Q: What surface does the binder cover? The target is thioredoxin: MKIEILGTGCPKCKKTKETIEKVLKQTGVDAEVIKVEDIEKILNYGVMVTPAVVIDGEVKVAGKVPDEKDIRKWVTQ

The starting antibody Fv is: VH: QVQLQESGPGLVKPSQTLSLTCSFSGFSIDGRYLGVGWIRQPSGKGLEWLAHIAYKDYTVYNPSLKSRLTISKDTSKNQVSLKITSVTAADTAVYFCARWYIGDHYDVSWGQGTLVTVSS VL: DIQMTQSTSSLSASVGDRVTITCRASQSAGKNLNWYQQKPGKAVKLLIYWADMLQSGVPSRFSGSGSGTDYTLTISSLQQEDFATYFCQQNKGGLMTFGQGTKLEIK

A: It covers a largely hydrophobic helix and loop from Ile39 to Thr50, with neighbours such as Thr8, Glu37 and Ala62. All structures and binding outcomes here are predicted rather than measured. Binder residues are marked VH or VL, target residues are unmarked, and numbering runs sequentially along each chain.

Q: With the starting design as the reference, how does the candidate VH R32H + VL Y49F fare?

A: VH Arg32 grazes Glu37 and Ile39, while VL Tyr49, a framework residue, rests on Val49. Computed binding goes down sharply. No reliable pose emerges, so contacts cannot say which edit is responsible.

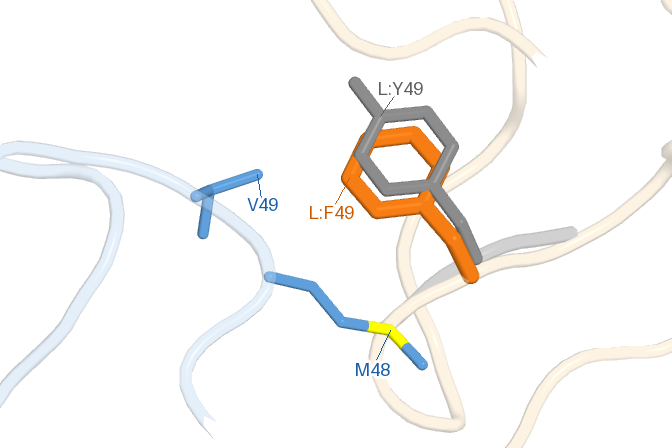
VL Y49F is overlaid on the reference pose near Met48 and Val49, with the old side chain gray, the new one orange and target residues blue. Each close-up shows one of several predicted models, with close polar atoms joined by dashes; the description keeps to bonds found in a majority of the models.

Q: What about VH Y58H + VL W50V?

A: VH Tyr58 lies against Glu40 and Leu43 on the helix, and VL Trp50 covers Val47, Met48 and Ala62. The calculation strongly disfavors the pair and finds no dependable pose. Shrinking both aromatics probably removes too much packing surface.

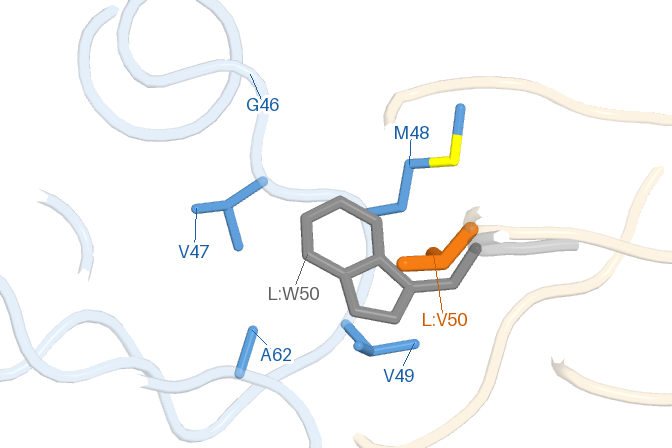
VL W50V is overlaid on the reference pose beside Val47, Met48 and Ala62.

Q: And VL W50F + VL G93L?

A: This changes the same tryptophan along with a CDR-L3 glycine that skims Leu43, Asn44 and Gly46. Computed binding goes down. VL Phe50 sits on Val59, Val61 and Ala62, and VL Leu93 makes only light contact. New hydrogen bonds from VL Asn32 and VL Gly94 to the target backbone evidently do not offset the smaller ring, the bulkier leucine, or both.

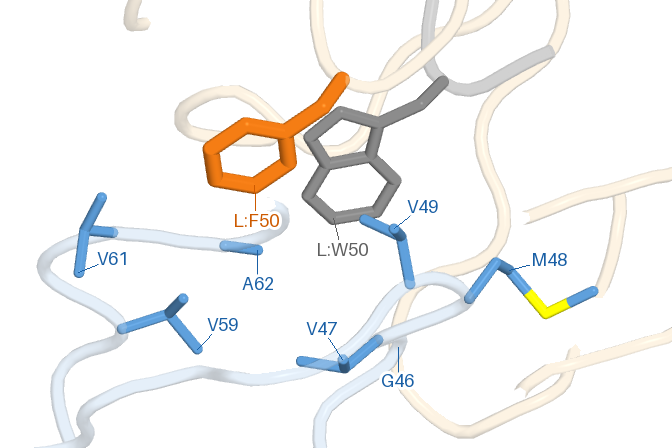
VL W50F is shown with Val47, Met48, Val59, Val61 and Ala62.

Q: What does VH G103D + VH Y106I do?

A: In CDR-H3, VH Gly103 hydrogen-bonds to Thr50 through its backbone, and VH Tyr106 leans on Met48. The candidate is disfavored by the calculation. VH Asp103 keeps those bonds and adds one to Thr8, while VH Ile106 meets Val49. However, VH Trp100 leaves Ile39 and Leu43 for Met48, a rearrangement that may cost more than it gains.

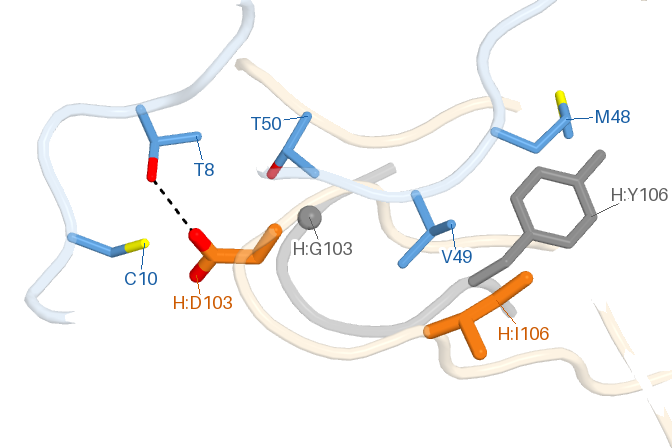
VH G103D + VH Y106I appears with Thr8, Met48, Val49 and Thr50.

Q: How about VH I102Y + VH G103T?

A: VH Ile102 contacts Met48, next to the glycine that holds Thr50. Computed binding goes far down, with no trustworthy pose. The larger side chains may crowd a loop that must approach closely.

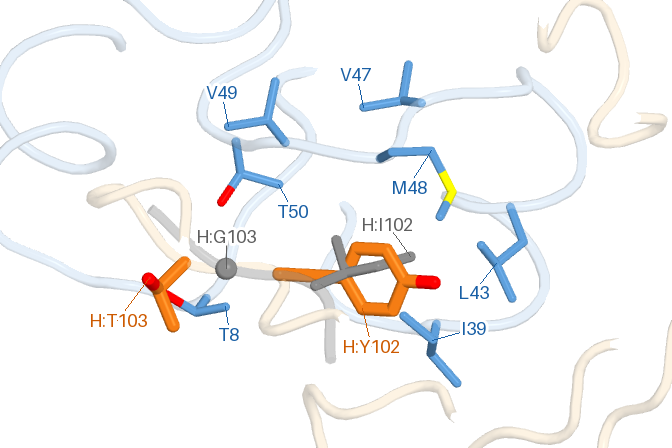
VH I102Y + VH G103T is drawn with Ile39, Leu43, Met48 and Thr50.

Q: What happens with VL M53F + VL G93A?

A: VL Met53 in CDR-L2 brushes Val49, and VL Gly93 skims Leu43, Asn44 and Gly46. Computed binding is about level, so the reference stays. Both replacements remain marginal, although the phenylalanine also reaches Ala62; neither seems to bury much surface.

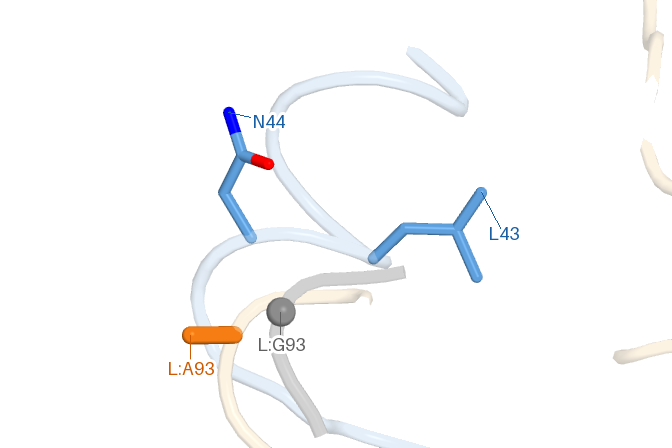
VL G93A is shown beside Leu43 and Asn44.

Q: And VL N32Q + VL L33E?

A: In CDR-L1, VL Asn32 hydrogen-bonds to the Gly46 backbone, and VL Leu33 just reaches Met48. Computed binding goes up, and this candidate becomes the reference. VL Gln32 bonds to the backbones of Tyr45 and Gly46 and lies against Val59, while VL Glu33 has no lasting target contact. Elsewhere, VH Trp100 gains Met48, and VH Ile102 gains Ile39 and Ile42. Glutamine's longer reach may help, but so might an indirect effect of the glutamate.

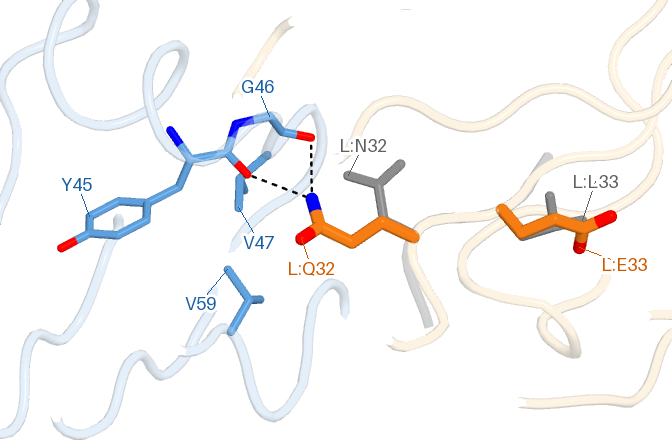
VL N32Q + VL L33E is shown near Tyr45, Gly46 and Val59, with the old binder overlaid on the new pose.

Q: From there, what does VH D104R + VL Y49N give?

A: VH Asp104 in CDR-H3 lightly touches Cys10, Lys12, Val49 and Thr50, and VL Tyr49 rests on Val49. The calculation heavily disfavors it. VH Arg104 only grazes Thr50, VL Asn49 hardly reaches Val49, and packing on Glu37 and Ile42 is lost elsewhere. Positive charge near Lys12 and the missing ring are both plausible causes.

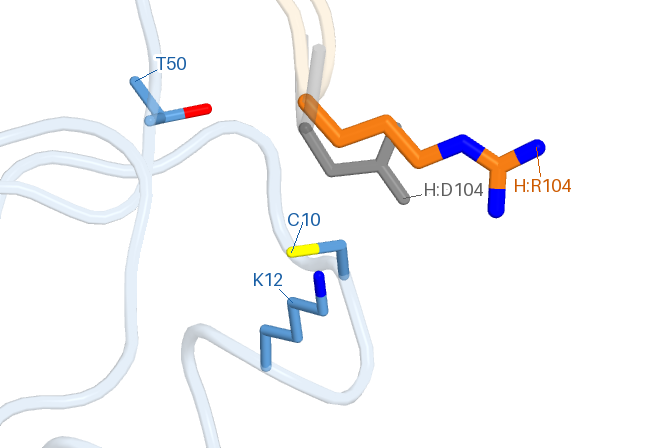
VH D104R appears with Cys10, Lys12 and Thr50.

Q: How does VH Y33H + VL G93S compare?

A: VH Tyr33 in CDR-H1 fits against Thr8 and Glu37 and hydrogen-bonds to the latter's backbone; VL Gly93 skirts Leu43 through Gly46. Computed binding goes down steeply, and the pose is uncertain. Histidine may be too short to keep that bond, though the serine could contribute.

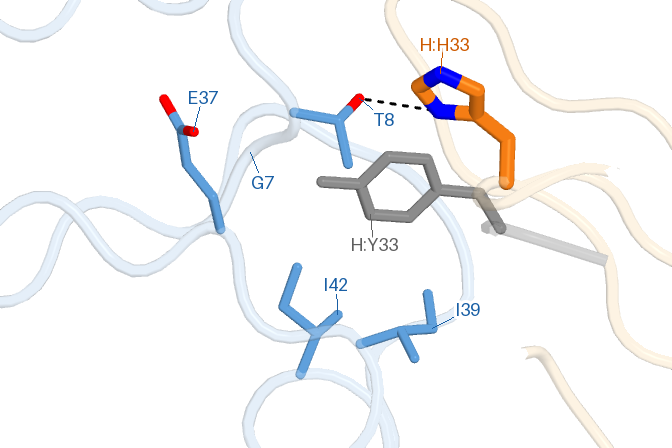
VH Y33H is drawn with Thr8, Glu37, Ile39 and Ile42.

Q: What about VH G103E + VH Y106N?

A: VH Gly103 holds Thr50, and VH Tyr106 now covers Met48 and Val49. This is strongly disfavored by the calculation. VH Glu103 retains the backbone bonds and meets Thr8, but VH Asn106 keeps only Val49, and VH Ile102 loses Ile42. Both replacements of this tyrosine give up Met48, suggesting the ring matters, although each comes with an acidic VH residue 103.

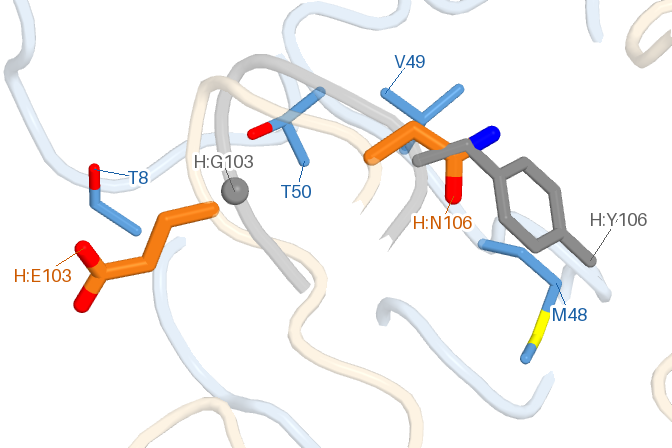
VH G103E + VH Y106N is shown with Thr8, Met48, Val49 and Thr50.

Q: And VH L34P + VL W50S?

A: VH Leu34 brushes Ile39, and in this reference VL Trp50 lies along the strand from Val59 to Ala62. Computed binding goes far down, without a reliable pose. Serine probably cannot cover that strand, and proline may distort CDR-H1.

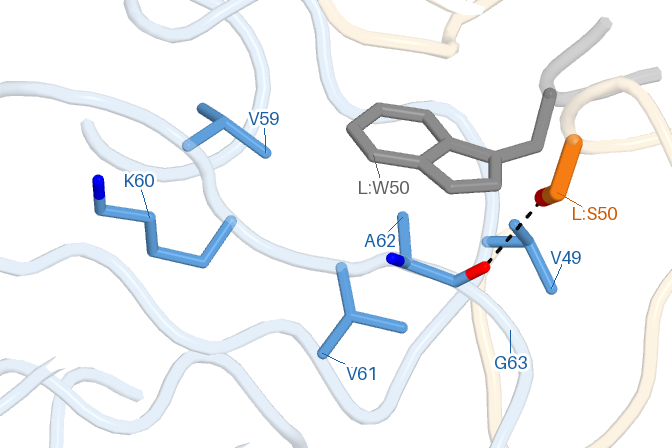
VL W50S appears beside Val59, Lys60, Val61 and Ala62.

Q: What comes of VH R32K + VH V36L?

A: In CDR-H1, VH Arg32 grazes Glu37 and Ile39, while VH Val36 makes no consistent contact. Computed binding is essentially unchanged, and the reference is kept. VH Lys32 brushes Ile39 and VH Leu36 stays clear, as seems reasonable for conservative edits outside the main interface.

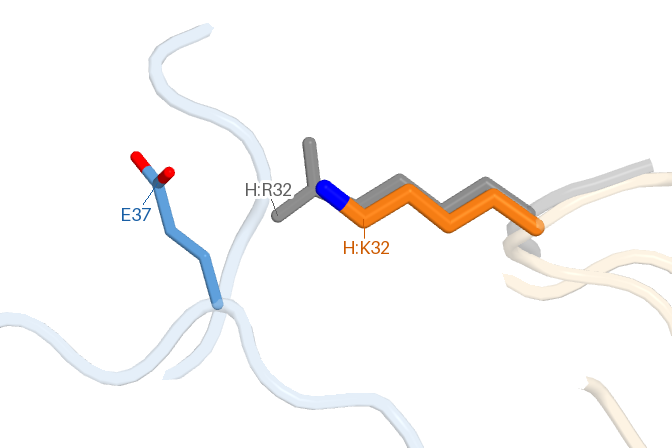
VH R32K is drawn with Glu37.

Q: How about VH Y58N + VL G93T?

A: VH Tyr58 in CDR-H2 covers Glu40 and Leu43 and here hydrogen-bonds to Asn44; VL Gly93 skirts Leu43 through Gly46. The calculation disfavors this by a wide margin and settles on no clear pose. Asparagine likely covers too little of the helix, though threonine's part is unresolved.

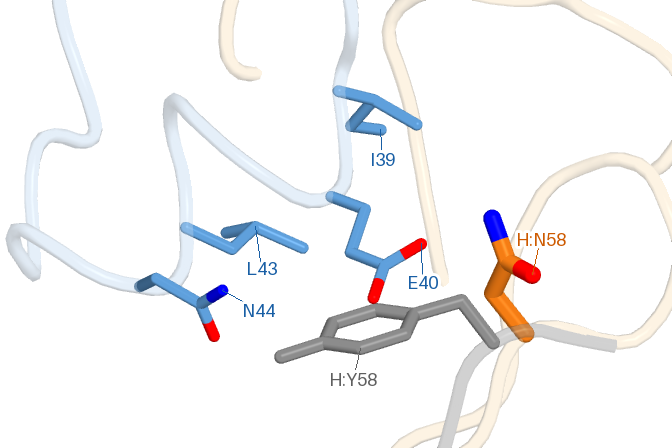
VH Y58N is overlaid on the reference pose near Glu40, Leu43 and Asn44.

Q: What does VH D104E + VL Q32L do?

A: VH Asp104 sits loosely by Cys10, Lys12, Val49 and Thr50. VL Gln32 bonds to the Tyr45 and Gly46 backbones and touches Val59. The candidate is favored by the calculation and becomes the reference. VH Glu104 presses against Cys10 and Lys12 and hydrogen-bonds to the Lys12 backbone. VL Leu32 keeps Val59 but gives up its hydrogen bonds, while VL Asn91 now meets Gly46 and VL Gly93 bonds backbone to backbone with Tyr45. Glutamate's extra length and leucine's hydrophobic match with valine may both help.

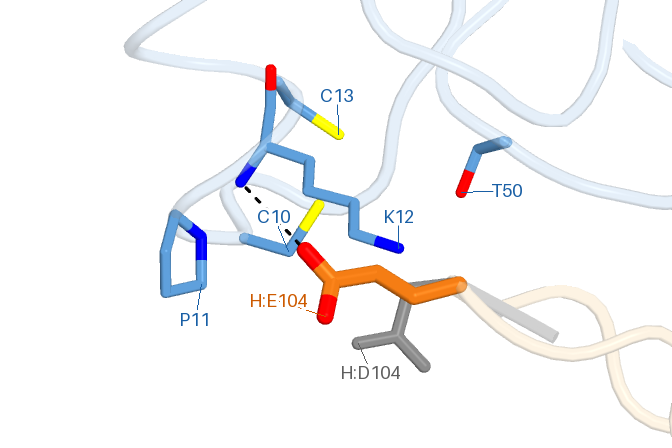
VH D104E is shown with Cys10, Pro11, Lys12 and Cys13.

Q: And VH Y58R + VL Q55A?

A: VH Tyr58 lies on Glu40 and Leu43, while VL Gln55 in CDR-L2 has no stable contact. Computed binding goes down sharply. VH Arg58 only grazes Asp38 and Glu40. VH Arg32 gains a salt bridge to Glu37, but VH Tyr33 loses its hydrogen bond there, and CDR-H3 loses some packing on Met48 and Ile42. Complementary charge appears a poor substitute for a ring on Leu43.

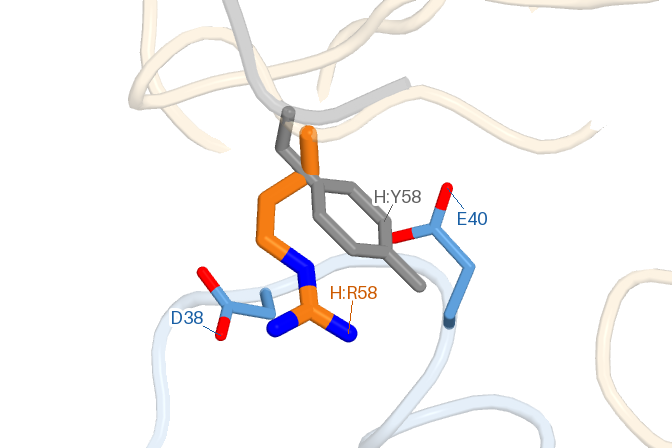
VH Y58R appears near Asp38 and Glu40, with the old binder overlaid on the new pose.

Q: Which design is best overall?

A: The one carrying VH D104E + VL N32L + VL L33E. Its computed binding is far above the start's, and its interface is confidently predicted. Its sequence is: VH: QVQLQESGPGLVKPSQTLSLTCSFSGFSIDGRYLGVGWIRQPSGKGLEWLAHIAYKDYTVYNPSLKSRLTISKDTSKNQVSLKITSVTAADTAVYFCARWYIGEHYDVSWGQGTLVTVSS VL: DIQMTQSTSSLSASVGDRVTITCRASQSAGKLENWYQQKPGKAVKLLIYWADMLQSGVPSRFSGSGSGTDYTLTISSLQQEDFATYFCQQNKGGLMTFGQGTKLEIK

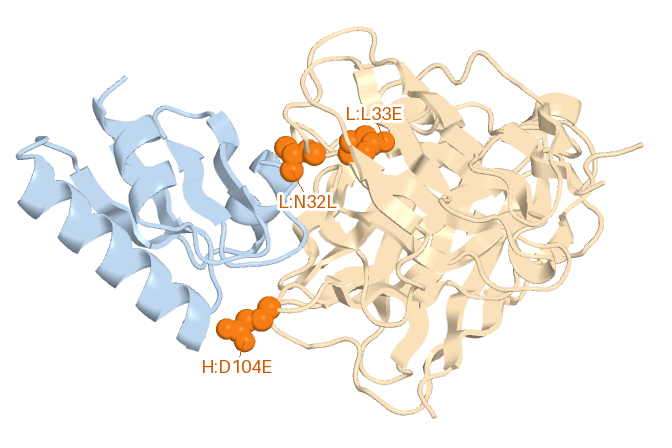
The final complex has the target pale blue, the binder pale orange and side chains that differ from the start as orange spheres.

Q: What does this target want from a binder?

A: The predictions favor hydrophobic cover at the centre: VH Ile102 on Ile39, Ile42, Leu43 and Met48, with VH Trp100, VH Tyr106 and VL Tyr49 around Met48 and Val49. Large aromatics hold the flanks: VH Tyr33 at Thr8 and Glu37, VH Tyr58 at Glu40 and Leu43, and VL Trp50 along Val59 to Ala62, joined at Val59 by VL Leu32.

They also favor hydrogen bonds to the target's backbone, from VH Gly103 to Thr50, from VL Gly93 to Tyr45, and from a long acidic side chain at VH 104 to Lys12.

They disfavor candidates that shrink or replace the contacting aromatics, enlarge VH 102 or VH 103, or put arginine at VH 104. Because the edits come in pairs, each single-position preference remains an inference.